# A minibinder at the surface of a DUF3106 domain

The target is a DUF3106 domain-containing protein from Alteromonadales.

Target sequence: MKIRFAFLSLFIVVRGAVAASELGPPEGVSEEDWKAYLNLKKDRKAMLKKRFENELRIAPPLPPWKKHPDHQSGSMFWRMGVGEEYLTDYFSVYLKYASDDELKAYKLKYPAPRGWQDWYKEN

Starting binder sequence: SPVLDQVERIQRRFAGNPHSRLLLGRLGYRVRRKLEHFRHSPEEEAVAAQLQSVLRVAATLFQALADARTEREREKYQRMLDDVILARSV

Modelled complex:
Amino acid sequence: MKIRFAFLSLFIVVRGAVAASELGPPEGVSEEDWKAYLNLKKDRKAMLKKRFENELRIAPPLPPWKKHPDHQSGSMFWRMGVGEEYLTDYFSVYLKYASDDELKAYKLKYPAPRGWQDWYKEN
Amino acid sequence: SPVLDQVERIQRRFAGNPHSRLLLGRLGYRVRRKLEHFRHSPEEEAVAAQLQSVLRVAATLFQALADARTEREREKYQRMLDDVILARSV
Repeated sequence: MKIRFAFLSLFIVVRGAVAASELGPPEGVSEEDWKAYLNLKKDRKAMLKKRFENELRIAPPLPPWKKHPDHQSGSMFWRMGVGEEYLTDYFSVYLKYASDDELKAYKLKYPAPRGWQDWYKEN
Repeated sequence: SPVLDQVERIQRRFAGNPHSRLLLGRLGYRVRRKLEHFRHSPEEEAVAAQLQSVLRVAATLFQALADARTEREREKYQRMLDDVILARSV
């Protein structure tokens, strides 16, 4: 199984169209705190979409192997801190929101080296 | 800062759980980034209140992760924590 930031945030989509609000808060979480979390989740999604439209679409981010070439895939650099932020808030956002044509051109310009090829795998 | 004090308490409480270590680091980084971005802005107090709510959710999930008895449960709570941490540029 790939370790990707988006597995929980993007691919809890397996819940399908079931709204998280209908499931209610986990045990021990107040309704108020759960609502605050859901609102922040919505706000983050909107913020990342704006980042794509206003920044990343115009100036596509370098892929991680070009941005930080001294850090191999799977290293701790990518798991927390600035590296994790780059993957989660920049690189994966571009891969998620770019059109098929934009993504095709991007992948041709930036072929994925060993260790990074799974990031380009489409489903 | 009450928000940073809350982060540090969560980190200290769960530091001994190997299943939480990476997520505790991500939480700390993301919260500090968010506070710095909104420092001295009109939104600063509102952002801090939102972060405190998110940190209470995170604390509950870290406890559930620490109490989990199976790998399936641990994976579930780790995924929920990643979602909570990422949902706020926390």

All structures and effects described here come from computational prediction, and binding has not been measured.

## The acidic patch and the end of helix 4

The first mutant, R33P, shows a large decrease in predicted affinity. Arg33, in the binder's helix 2, forms a salt bridge with the target's Glu85, whereas proline makes no lasting contact, and the binder shifts. Proline also lacks the amide hydrogen that a helix needs, so distortion may compound the lost charge. The starting design remains the incumbent.

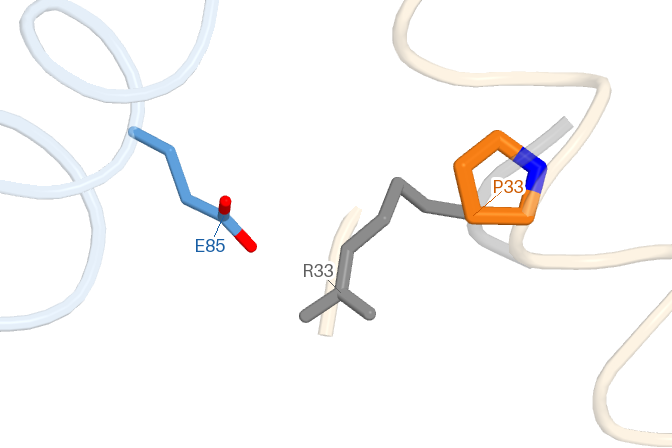
R33P beside the target's Glu85, with the old side chain in gray, the new one in orange and target residues in blue. These views use one predicted model apiece and draw its polar contacts as dashes; only those that persist from model to model count as bonds in the text.

With L86A+R88K, predicted affinity increases. In helix 4, Ala86 keeps the backbone hydrogen bond and packing that leucine has with the target's Arg44, but gives up the target's Phe5 and Thr88. In the binder's terminal loop, Lys88 exchanges arginine's packing on the target's Leu40 for a salt bridge to its Asp43. The binder also repositions, and neither mutation can be credited alone. Both are carried forward in the new incumbent.

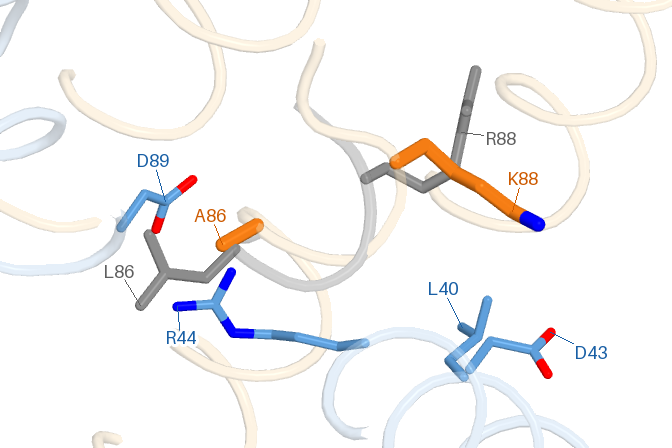
L86A+R88K with the target's Leu40, Asp43, Arg44 and Asp89, the old binder overlaid on the new pose.

R26N+A87D decreases predicted affinity sharply. In helix 2, Asn26 preserves arginine's hydrogen bond to the backbone of the target's Arg79 and adds one to Gly81, but no longer lies against Glu84. In helix 4, Ala87 rests on the target's Leu40, while aspartate only grazes Arg44. The binder's Lys88 loses its salt bridge too. Placing a carboxylate at a nonpolar contact is plausibly costly, although either mutation could be responsible.

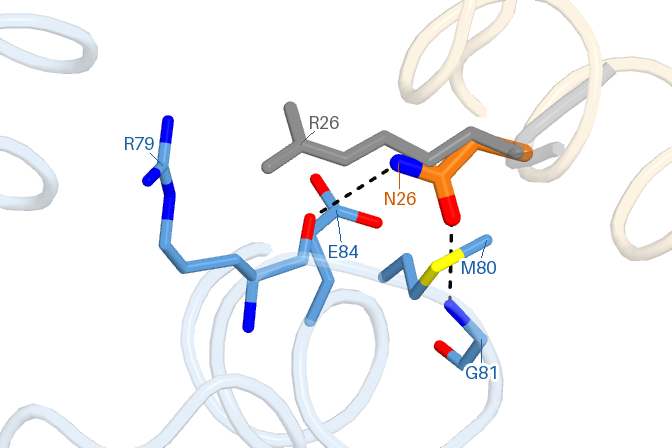
R26N with the target's Arg79, Met80, Gly81 and Glu84.

A large decrease in predicted affinity also follows R33I+D83N. Isoleucine cannot reproduce the salt bridge from the binder's Arg33 to the target's Glu85. In helix 4, Asp83 hydrogen-bonds to the target's Tyr37 and packs against it, whereas asparagine merely brushes that region. Polar contacts disappear from separate helices, and their costs cannot be separated.

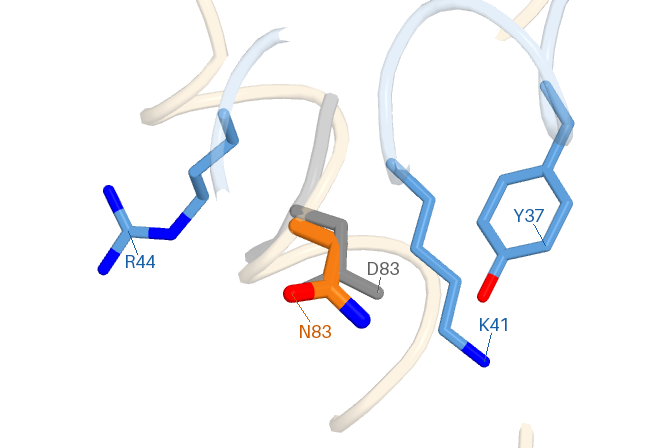
D83N near the target's Tyr37, Lys41 and Arg44.

R30N on its own decreases predicted affinity steeply. From helix 2, Arg30 bridges to the target's Glu84 and Asp89 and lies along Glu85, despite the like charge of the target's Arg44 nearby. The short, neutral asparagine hardly reaches Glu84. The pose changes, and the binder's Tyr29 lets go of Glu85. This acidic patch appears to call for both length and positive charge.

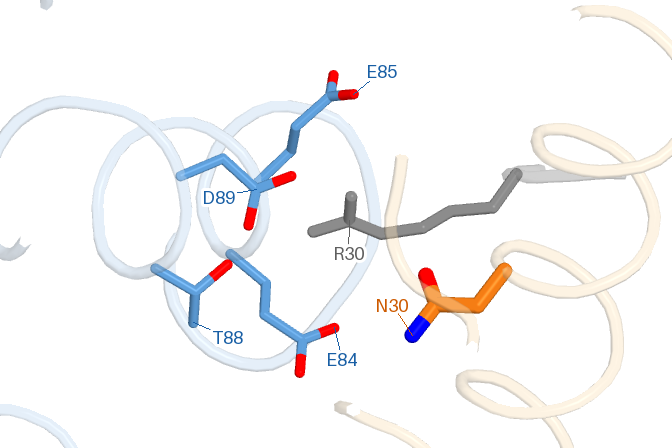
R30N facing the target's Glu84, Glu85, Thr88 and Asp89.

## Helix 4 and the neighboring helices

Predicted affinity decreases greatly with A87L. Leucine contacts the target's Leu40 just as alanine does, but the binder moves, and its Arg26 loses the hydrogen bond to the backbone of the target's Arg79. There is probably little room at this position, so extra bulk displaces the binder instead of improving the fit.

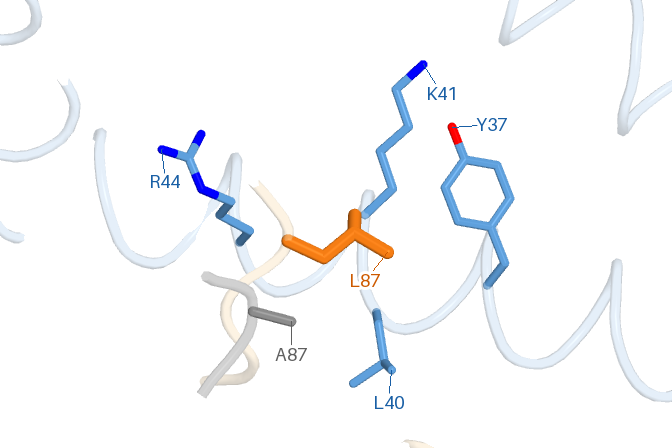
A87L among the target's Tyr37, Leu40, Lys41 and Arg44.

One residue earlier, A86I decreases predicted affinity. The backbone hydrogen bond to the target's Arg44 survives, but isoleucine lacks alanine's packing on that residue, and the binder settles differently. A branched side chain may be harder to accommodate at this end of helix 4.

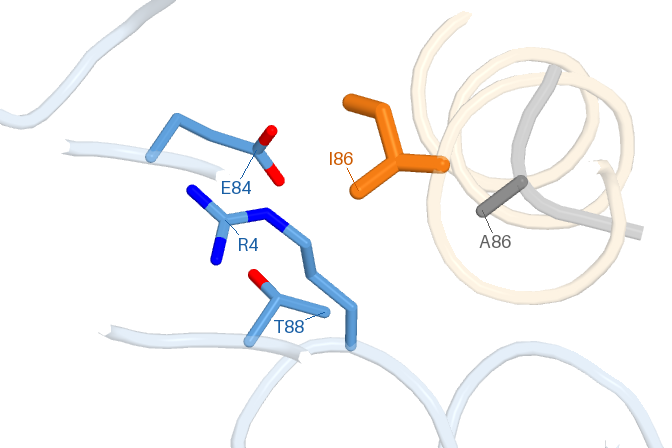
A86I with the target's Arg4, Glu84 and Thr88, the old binder overlaid on the new pose.

For R26A+R30L, the decrease in predicted affinity is large. In the incumbent, these arginines hydrogen-bond to the backbone of the target's Arg79 and pair with its Glu84 and Asp89. Neither alanine nor leucine has a side chain capable of such interactions. The mutant cannot be placed reliably on the target, so its own contacts are unknown.

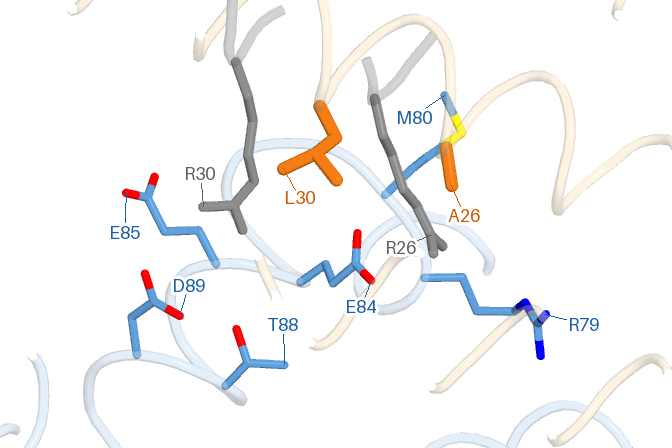
R26A+R30L with the target's Arg79, Met80, Glu84, Glu85 and Asp89.

Y29R, also in helix 2, decreases predicted affinity by a wide margin. Tyr29 lies across the target's Gly81, Val82 and Glu85 and hydrogen-bonds to the last of these. With arginine, the binding orientation becomes uncertain. A positive charge might seem to suit the glutamate, but the site apparently depends more on a flat ring covering the glycine and valine.

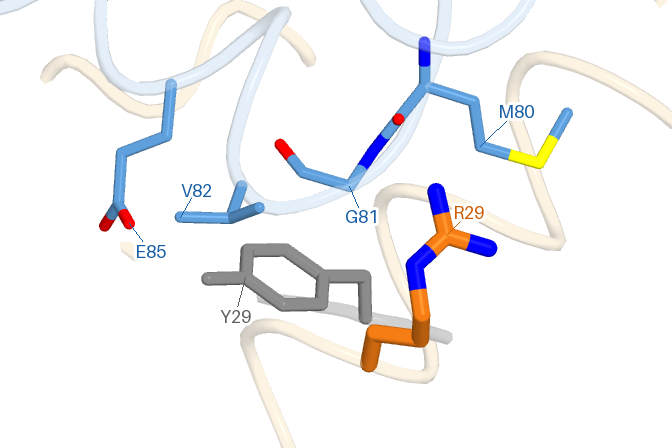
Y29R overlaid on the earlier design's pose, beside the target's Met80, Gly81, Val82 and Glu85.

The mutant M80L+V90A has decreased predicted affinity. Met80, in the binder's helix 4, nestles against the target's Trp34 and Tyr37, while leucine finds no stable partner. At the binder's C terminus, Ala90 loses the backbone hydrogen bond that valine makes with the target's Arg51. The pose shifts as well, and the blame cannot be assigned to one mutation.

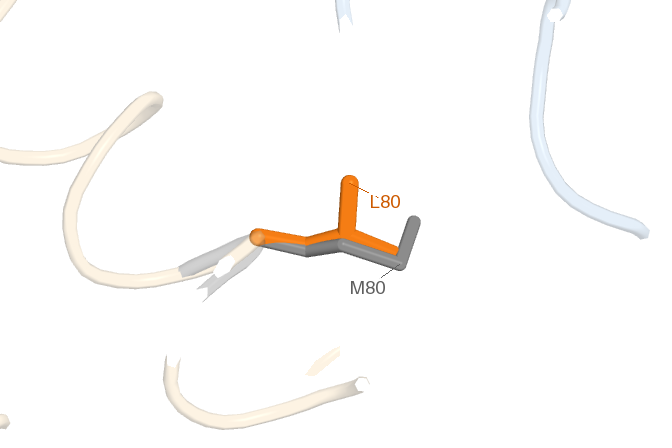
M80L, the old binder overlaid on the new pose, with no target residue near enough to draw.

Combining V57S+A87L brings a large decrease in predicted affinity. Val57, in helix 3, sits against the target's Tyr37 and Leu40, a surface that a small polar serine would cover poorly, and Ala87 shares Leu40 with it. No dependable arrangement emerges for the mutant. Because A87L is already very damaging alone, the effect of the serine remains open.

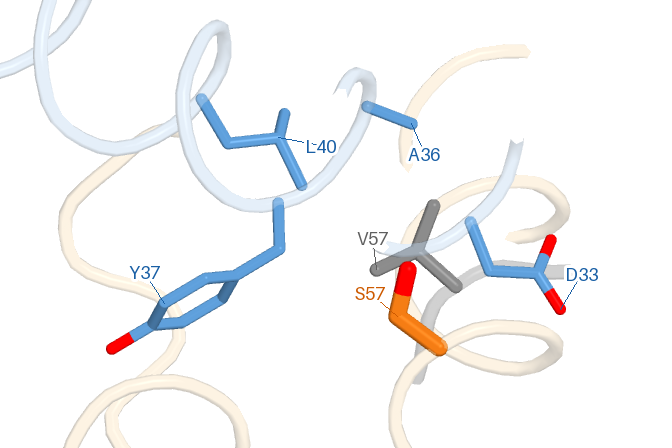
V57S with the target's Asp33, Ala36, Tyr37 and Leu40.

## The terminal loop and helix 3

K88I increases predicted affinity. Lysine's salt bridge to the target's Asp43 disappears, and isoleucine makes only glancing contact with Leu40. Elsewhere, the binder's Gln50 gains packing on the target's Leu40 and a hydrogen bond to the backbone of Ala36, and the binder's Leu22 meets the target's Met80, although some other contacts lapse. The local contacts do not explain the gain, which may come from a better overall seating. This mutant becomes the incumbent, carrying Ala86 and Ile88.

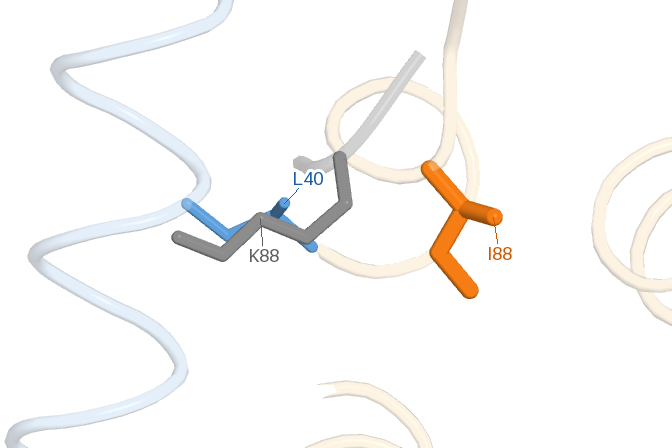
K88I near the target's Leu40, the old binder overlaid on the new pose.

L61F leaves predicted affinity essentially unchanged. Leucine, in helix 3, scarcely reaches the target's Pro26, whereas phenylalanine packs against both Pro26 and Trp34. The ring fits this nonpolar surface, yet the added contact brings no clear benefit, and the incumbent keeps Leu61.

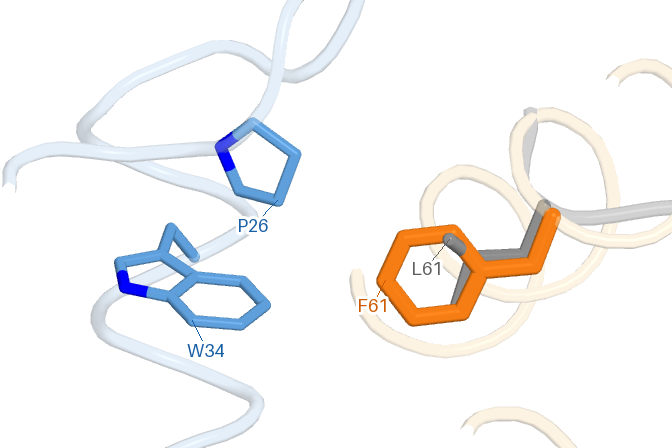
L61F beside the target's Pro26 and Trp34.

## The helix 2 face and the binder's tail

Predicted affinity decreases with Y29W+R30L. Tryptophan still covers the target's Gly81, Val82 and Glu85, although tyrosine's hydrogen bond is gone. Leucine forfeits the salt bridges from the binder's Arg30 to the target's Glu84 and Asp89 and makes nothing in their place. Given R30N, the missing arginine is the likelier cause, but the tryptophan is not tested alone.

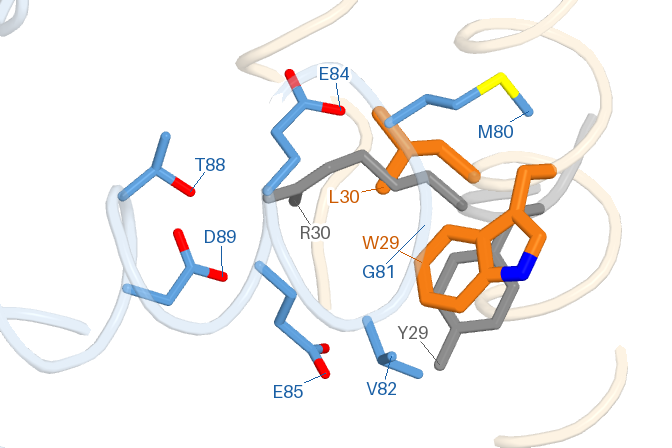
Y29W+R30L with the target's Gly81, Val82, Glu84, Glu85 and Asp89.

L22Y+R26E likewise decreases predicted affinity. In helix 2, Leu22 fits against the target's Met76, Arg79 and Met80, of which tyrosine retains only Arg79. Glu26 hydrogen-bonds to the backbone of the target's Gly81 instead of Arg79, and brings a negative charge close to Glu84. Poorer nonpolar packing and charge repulsion may both contribute.

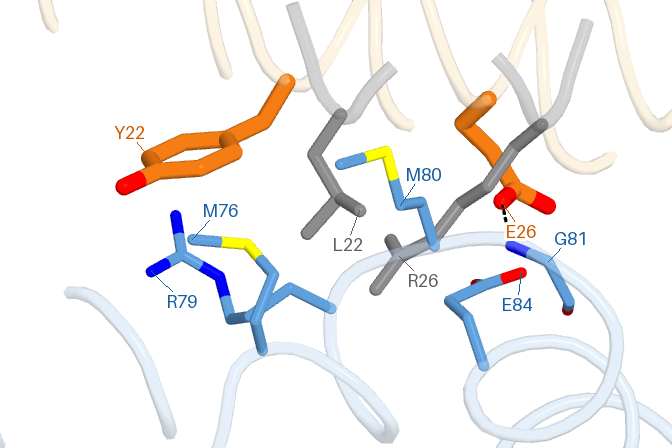
L22Y+R26E with the target's Met76, Arg79, Met80, Gly81 and Glu84.

Reversing another helix 2 charge, K34E decreases predicted affinity. Lys34 only skims the target's Leu40, and glutamate has no persistent contact, so direct interactions explain little. The binder's Gln50 loses its hydrogen bond to the target's Ala36, and an acid may also weaken the helix's general attraction to the acidic patch.

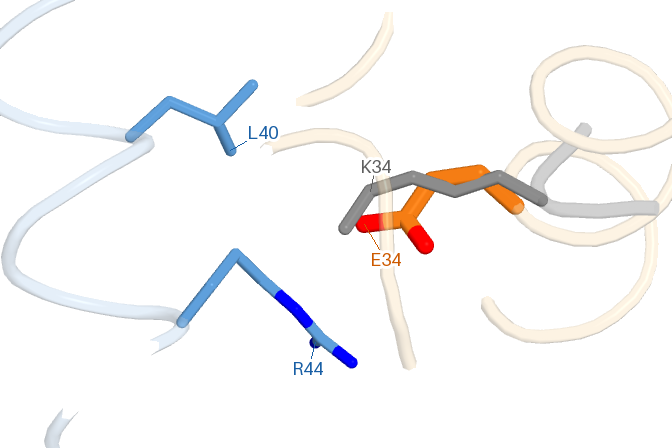
K34E near the target's Leu40 and Arg44.

R30A produces a decrease in predicted affinity. Alanine removes the salt bridges to the target's Glu84 and Asp89, and the binder's Arg33 stops packing on the target's Glu85. Since alanine is well suited to helices, the loss probably reflects the missing interactions, which seem to outweigh any repulsion from the target's Arg44.

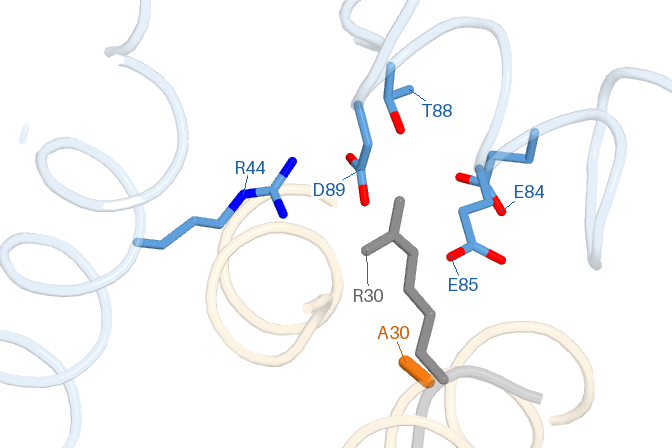
R30A with the target's Arg44, Glu84, Glu85 and Asp89.

With S89T, predicted affinity holds about level. Serine, in the binder's terminal loop, makes only light contact with the target's Arg44, Met47 and Asp89. Threonine hydrogen-bonds to Arg44 and packs on it, but the binder's Gln50 loses its bond to the target's Ala36. The changes may offset each other, and Ser89 stays.

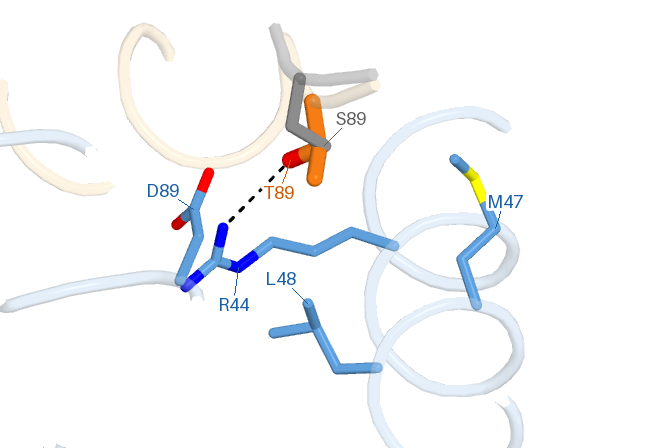
S89T among the target's Arg44, Met47, Leu48 and Asp89.

Y29F makes no appreciable difference to predicted affinity. Phenylalanine preserves the packing on the target's Gly81, Val82 and Glu85 and loses only the hydrogen bond to Glu85. Read alongside Y29R, this suggests that the ring matters and the hydroxyl is dispensable. The incumbent retains tyrosine.

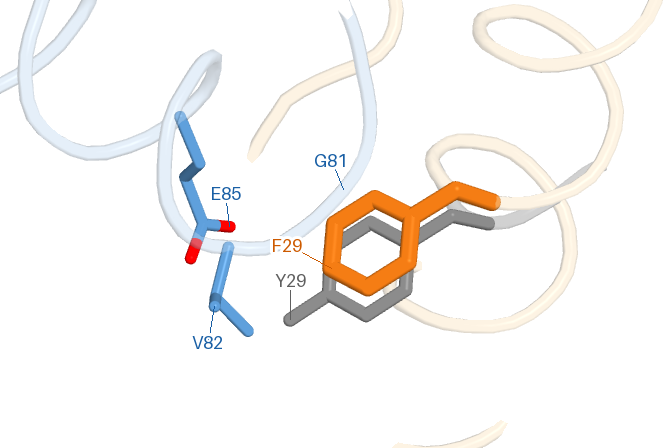
Y29F over the target's Gly81, Val82 and Glu85.

## What the target asks of a binder

The best design differs from the start by L86A+R88I. Its predicted affinity is greatly increased, and its interface is modelled with confidence.

Final binder sequence: SPVLDQVERIQRRFAGNPHSRLLLGRLGYRVRRKLEHFRHSPEEEAVAAQLQSVLRVAATLFQALADARTEREREKYQRMLDDVIAAISV

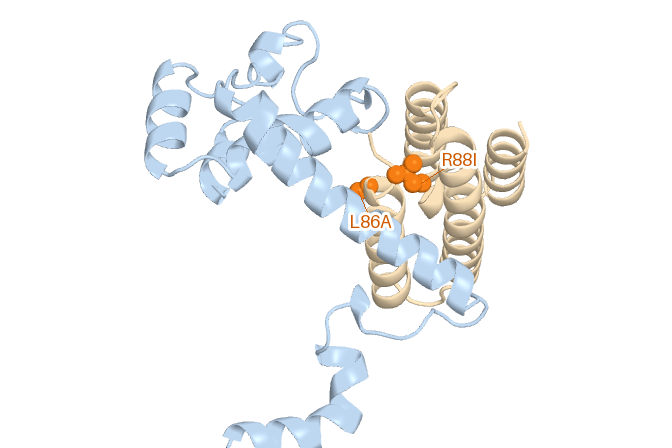
The whole final complex, with the target in pale blue, the binder in pale orange and the side chains that differ from the start as orange spheres.

The predictions favor a positively charged helix 2 facing the target's Glu84, Glu85 and Asp89. The evidence is clearest for the binder's Arg30, with support for Arg33 and Lys34 and, from paired mutations only, for Arg26 and the nonpolar Leu22. Binder position 29 does well with tyrosine or phenylalanine over the target's Gly81 and Val82.

Helix 3 supplies a further surface. The binder's Val54 and Val57 meet the target's Tyr37, Leu40 and Trp34, while the binder's Ser53 and Arg56 engage the target's Asp33, although none of these binder residues is varied alone. At the end of helix 4, the predictions favor alanine at 86, whose backbone bonds to the target's Arg44, and at 87, against its Leu40. Isoleucine is preferred to lysine at binder position 88, even at the price of a salt bridge.

The predictions argue against bulk at binder positions 86 and 87, proline in helix 2, acids along that helix's binding face, and any loss of Arg30 or the ring at 29. Extra contacts at the margins, such as those of the binder's Phe61 or Thr89, are tolerated but bring no clear predicted gain.